User: My target is the ribonuclease P protein component from an unclassified Candidatus Latescibacteria organism, possibly just one domain, and my design is a 94-residue minibinder.

Target: MKGTLRSQRDIRRVLSEGNRKRGKTLDIRYRRAEQVRMAILVGRKHGNAVRRNRIKRRLREVWRKKRPYLSGTWEVLILPQRTARNGSVSQWDEELSDLLKSAGLMERNMVLRSP

Starting design: SPEDFDEYEIEIVLAIIKKYLEENGLSEEVKEMIKEWLAAANKYEAEVAAALKENPEEQDKIAYGLLKEAKEIVKELVKEYAAGGGKAAAKKKQ

How does it sit?

Expert: Every structure and outcome here comes from comparing predicted interfaces, not from measurement. The binder's Asp6 pairs with target Lys45, Glu7 hydrogen-bonds to the backbone of target Arg44, and Glu9 pairs with target Arg22. Its Tyr8 lies on target Leu41, Gly43 and Leu79, and Tyr44 on target Arg44. From helix 3, Gln59 hydrogen-bonds to the target backbone at Ile40 and Val42, Asp60 pairs with target Arg44, and Ile62, Leu66 and Glu69 meet the target helix carrying Gln8, Ile11 and Arg12.

User: What happens if I mutate the binder's glutamate 11 to isoleucine and glutamine 59 to isoleucine?

Expert: The candidate is computed to be unfavorable, and has no reliable placement. Glu11 only grazes target Leu15, but Gln59 hydrogen-bonds to the target's backbone and Lys56. Isoleucine's side chain cannot do that, which may explain the setback.

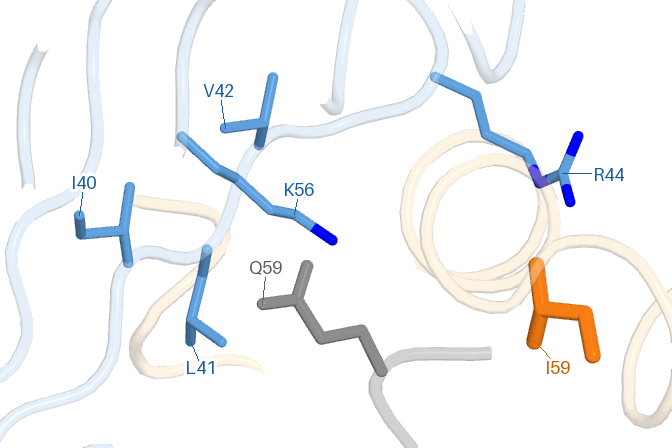
Glutamine 59 to isoleucine, overlaid on the earlier pose near target Ile40, Val42 and Lys56, with the old side chain gray, the new orange and target residues blue. Dashes in these pictures mark polar contacts in a single prediction; the discussion ignores those that don't recur across predictions.

User: And tyrosine 8 to phenylalanine, glutamate 57 to aspartate and glutamate 69 to aspartate?

Expert: This trio is computed to be favorable and becomes the working design. Phe8 keeps tyrosine's contacts, so the hydroxyl seems dispensable. Asp69 retains the salt bridge to target Arg12 and now also packs against it, while loop residue 57 loses a faint touch on target Lys56.

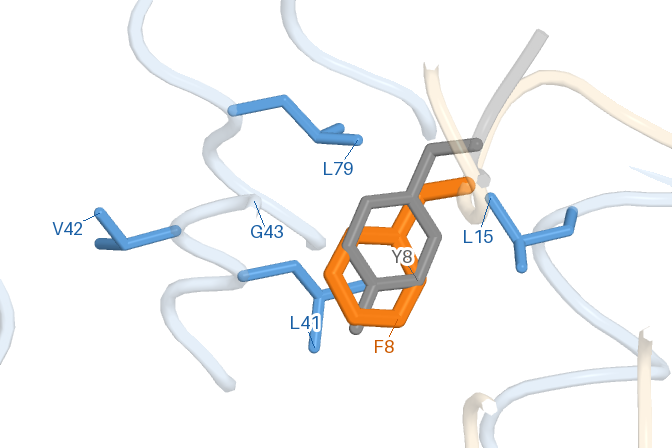
Tyrosine 8 to phenylalanine beside target Leu41, Gly43 and Leu79.

User: Isoleucine 62 to glutamate with aspartate 69 to glutamine?

Expert: That is computed to be strongly unfavorable, and the model cannot place it confidently. A charge replaces the hydrocarbon against target Gln8, and the salt bridge to target Arg12 loses its acid. Either could be responsible.

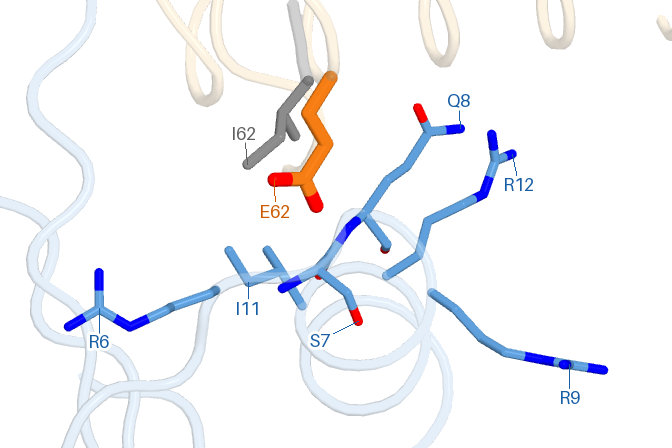
Isoleucine 62 to glutamate, overlaid on the earlier pose near target Gln8, Ile11 and Arg12.

User: What about lysine 19 to phenylalanine and valine 48 to serine?

Expert: The pair is computed to be very unfavorable, with no trustworthy pose. Lys19 in helix 1 has no lasting target contact, and Val48 in helix 2 only brushes target Arg44, so the contacts don't explain it.

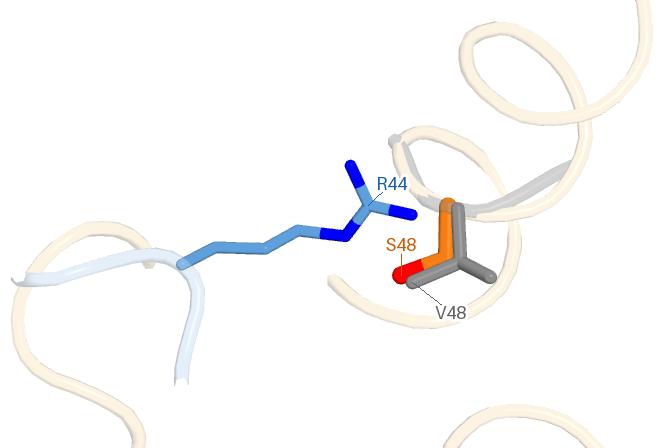
Valine 48 to serine near target Arg44.

User: Phenylalanine 8 to methionine with aspartate 60 to asparagine?

Expert: A markedly unfavorable result is computed, again with uncertain docking. Methionine lacks the flat ring that covers target Leu41 and Gly43, and neutral asparagine cannot keep the salt bridge to target Arg44. Both losses plausibly matter.

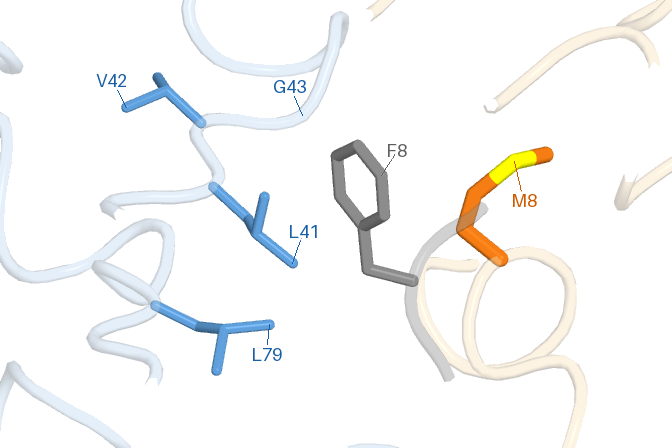
Phenylalanine 8 to methionine, overlaid on the earlier pose near target Leu41, Gly43 and Leu79.

User: How about tyrosine 44 to glutamine and isoleucine 62 to leucine?

Expert: These mutations are computed to be favorable, and both enter the working design. At this stage neither residue at 44 holds a target contact. Leu62 reaches target Ile11 as well as Gln8, where isoleucine meets only Gln8, suggesting a better nonpolar fit.

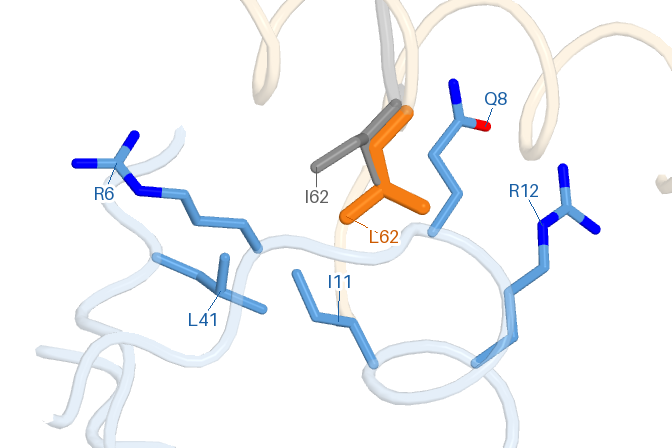
Isoleucine 62 to leucine beside target Gln8 and Ile11.

User: Isoleucine 12 to tryptophan plus valine 48 to glutamine?

Expert: The computed effect is heavily unfavorable. Ile12 in helix 1 grazes target Arg20 and Arg29, and the bulkier tryptophan grazes only Arg20. Gln48 rests on target Arg44 as valine does, and binder Asp60 even gains a salt bridge to target Arg52, leaving the drop unexplained.

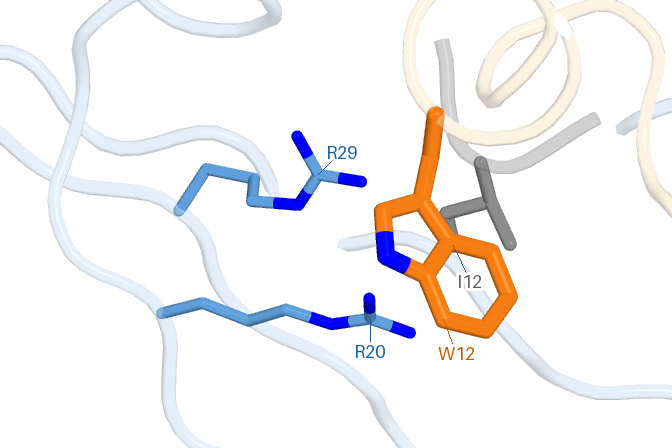
Isoleucine 12 to tryptophan near target Arg20 and Arg29.

User: Glutamate 9 to aspartate and leucine 62 to isoleucine?

Expert: Together they are computed to be sharply unfavorable. The pose shifts, and the shorter Asp9 pairs with target Lys45, giving up glutamate's contacts with target Arg22 and Leu79 and its nearness to the like-charged target Asp27. Ile62 keeps leucine's partners, so the acid's reduced reach may matter more.

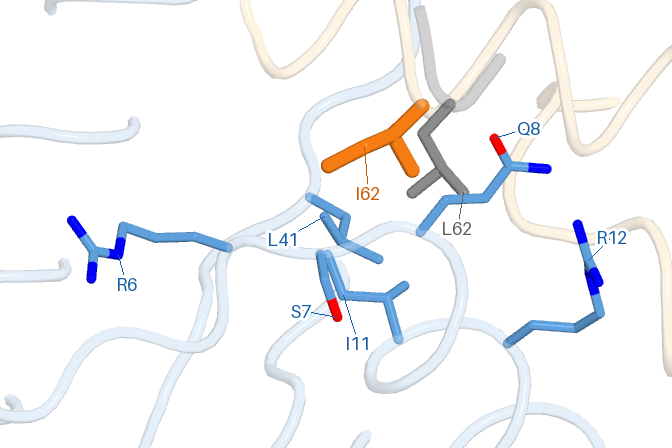
Leucine 62 to isoleucine beside target Gln8 and Ile11.

User: What of glutamate 7 to tryptophan with glutamate 9 to glutamine?

Expert: This candidate is computed to be highly unfavorable. Trp7 leaves target Gly43 and Arg44 for Leu15 and Leu41, forfeiting the backbone hydrogen bond, and Gln9 loses its hold on the target. Nonpolar packing apparently cannot replace these acids on so basic a surface.

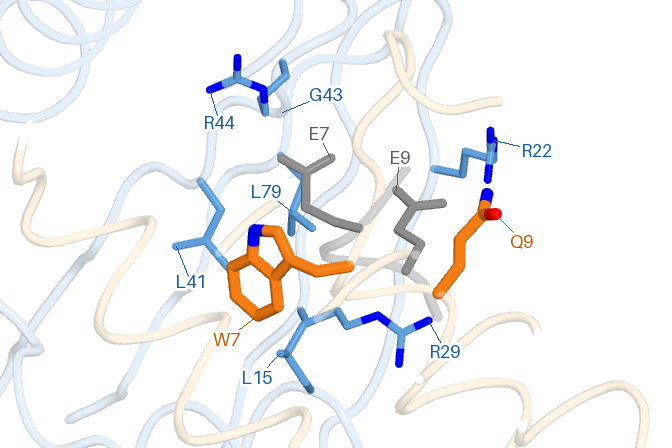
Glutamate 7 to tryptophan and glutamate 9 to glutamine near target Leu15, Arg22, Leu41 and Arg44.

User: Phenylalanine 5 to methionine and glutamate 11 to phenylalanine?

Expert: The change is computed to be favorable, so the working design takes both. Residue 11 moves from target Ser16 onto Arg12 and Leu15, whose hydrocarbon portions probably suit a ring. Loop residue 5 loses a marginal contact with target Lys45, and binder Asp4 its salt bridge to target Arg82.

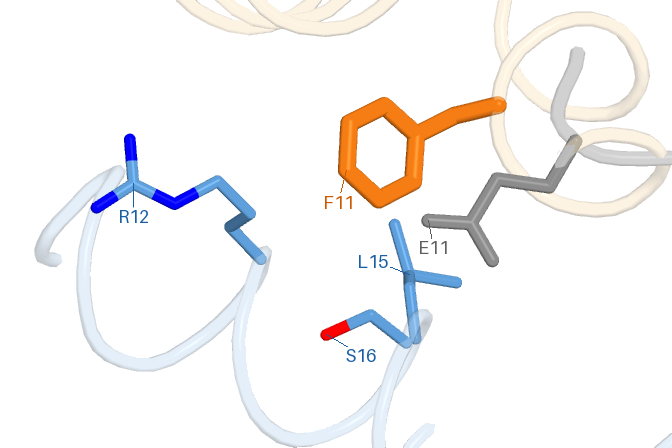
Glutamate 11 to phenylalanine beside target Arg12, Leu15 and Ser16.

User: Isoleucine 12 to leucine, glutamate 47 to lysine and leucine 62 to arginine?

Expert: The set is computed to be severely unfavorable. Leu12 keeps its contacts, but Lys47 loses a light touch on target Arg44 and Arg62 leaves target Gln8. Binder Gln59 also releases target Ile40 and Leu41. The basic target likely repels the added positive charges.

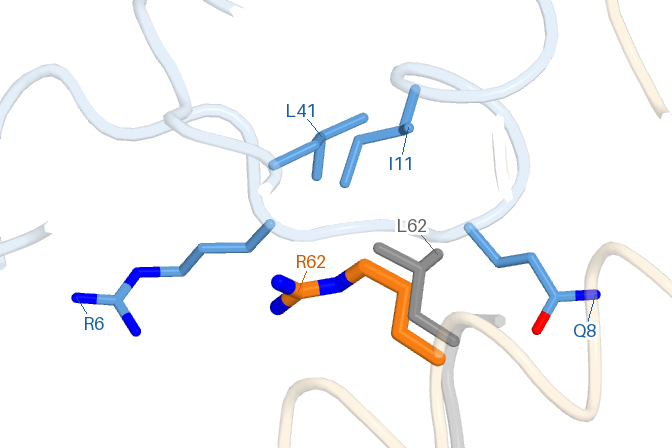
Leucine 62 to arginine near target Gln8, Ile11 and Leu41.

User: And phenylalanine 11 to threonine, leucine 66 to glutamate and aspartate 69 to glutamine?

Expert: Their computed effect is strongly unfavorable. Small Thr11 loses the ring's packing, and Gln69 gives up a hydrogen bond to target Gln8 and the salt bridge to target Arg12. Glu66 pairs with that arginine but leaves target Gln8, which seems a poor trade.

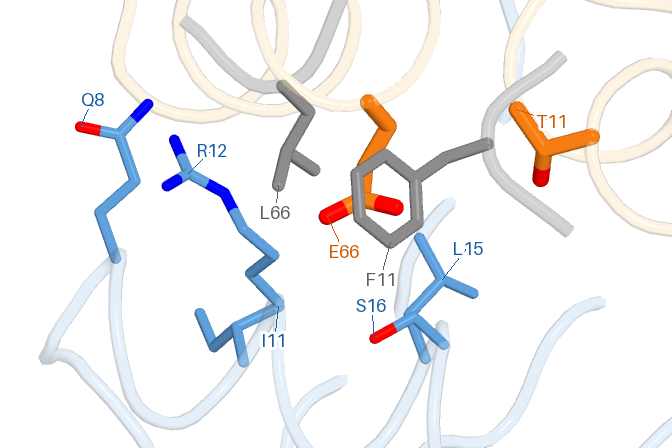
Leucine 66 to glutamate and phenylalanine 11 to threonine near target Gln8, Arg12 and Leu15.

User: Phenylalanine 11 to tyrosine, isoleucine 12 to methionine and valine 48 to glutamine?

Expert: This combination is computed to be unfavorable. Tyr11 keeps target Leu15 but loses target Arg12, Met12 adds target Leu79, and Gln48 still just skims target Arg44. Binder Gly65, Leu66 and Asp69 all let go of target Gln8, perhaps outweighing the added packing.

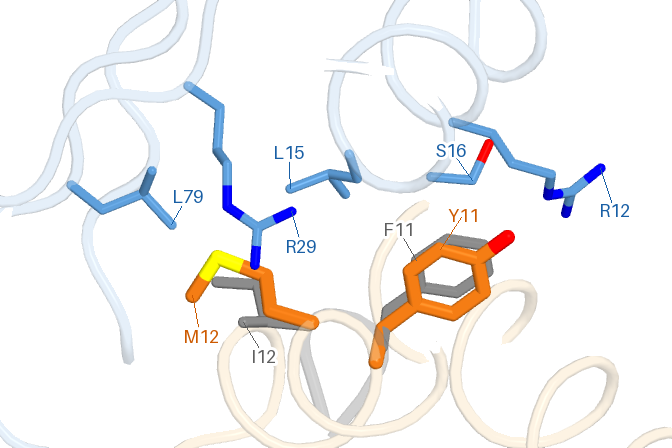
Isoleucine 12 to methionine and phenylalanine 11 to tyrosine near target Arg12, Leu15 and Leu79.

User: Tryptophan 37 to phenylalanine with valine 48 to serine?

Expert: A favorable outcome is computed, and the working design adopts both. Ser48 hydrogen-bonds to target Arg44, which valine only brushes, while position 37 in helix 2 stays off the target. Binder Glu7 gains a salt bridge to that arginine, and Leu14 and Ala15 settle on target Ser16, though Phe11 and Ile12 lose some packing. Ser48 also appeared in an unfavorable candidate, so context seems to matter.

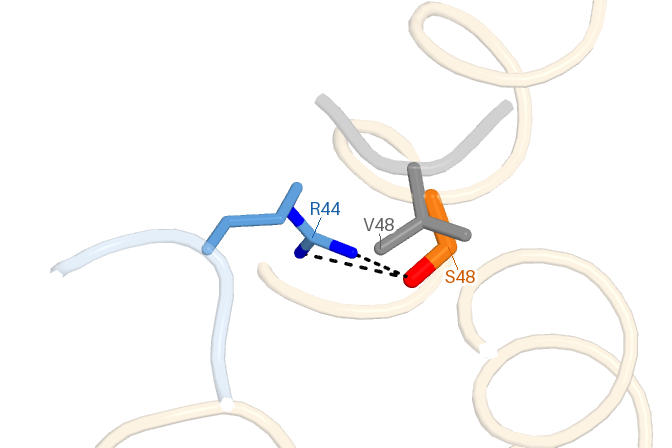
Valine 48 to serine beside target Arg44.

User: Glutamate 9 to asparagine and alanine 15 to leucine?

Expert: That is computed to be very unfavorable. Glu9 now pairs with target Lys45, and neutral asparagine barely reaches it. The new leucine still meets target Ser16, but binder Leu14 leaves that serine, and salt bridges to target Glu17 and Arg52 disappear. Lost charge or crowding could be responsible.

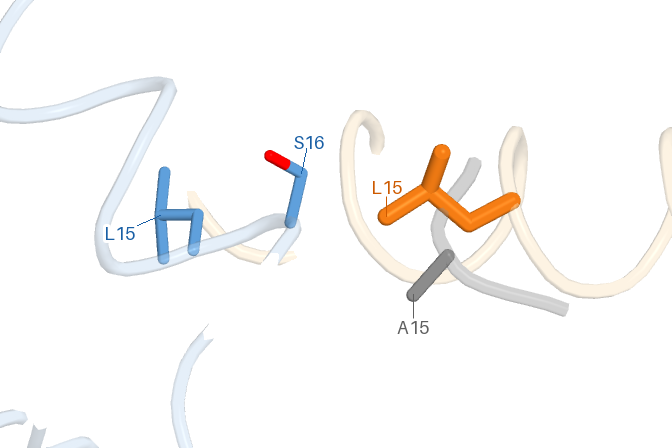
Alanine 15 to leucine near target Leu15 and Ser16.

User: Glutamate 7 to leucine with glutamate 9 to serine?

Expert: The pair is computed to be deeply unfavorable. Neither new residue stays in contact, so the salt bridges to target Arg44 and Lys45 go, along with the backbone hydrogen bond. Again, this basic patch appears to need acids.

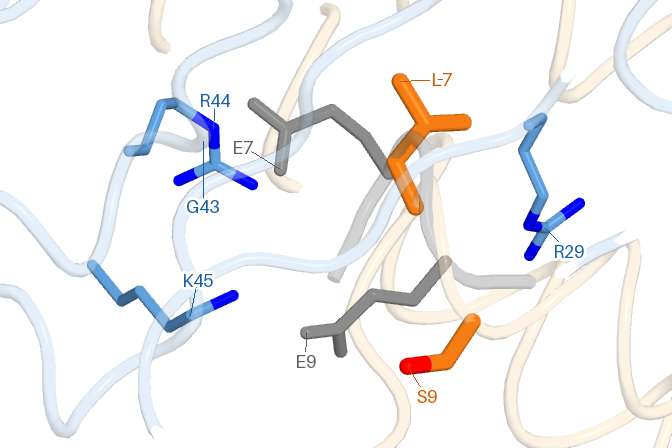
Glutamate 7 to leucine and glutamate 9 to serine near target Arg44 and Lys45.

User: Which design is best overall, and what does this target want?

Expert: The best is the working design with Met5, Phe8, Phe11, Phe37, Gln44, Ser48, Asp57, Leu62 and Asp69. Its predicted interface is confident and far better than the starting one.

Final design: SPEDMDEFEIFIVLAIIKKYLEENGLSEEVKEMIKEFLAAANKQEAESAAALKENPDEQDKLAYGLLKDAKEIVKELVKEYAAGGGKAAAKKKQ

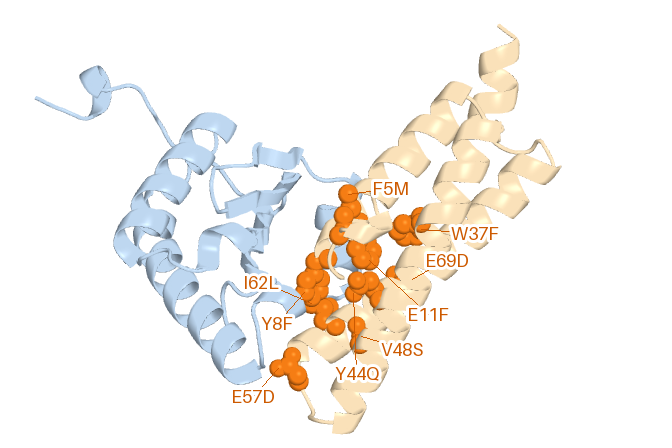
The final complex, with the target pale blue, the binder pale orange and side chains changed from the start as orange spheres.

The predictions favor acids facing the target's basic residues: Asp6 and Glu9 at Lys45; Glu7, Glu47 and Asp60 at Arg44; Asp57 and Asp60 at Arg52; and Asp69 at Arg12. They also favor hydrogen-bonding side chains, with binder Gln44 and Ser48 at target Arg44 and Gln59 along the target backbone at Ile40 and Val42.

Nonpolar packing completes the site: binder Phe8 over target Leu41 to Gly43, Phe11 on target Leu15, and Leu62 and Leu66 against target Gln8 and Ile11.

They argue against neutralizing the binder's interface acids, shortening Glu9, charging 62 or 66, making 59 nonpolar, or enlarging 12 or 15. Since every candidate combines mutations, each preference for a single position is an inference.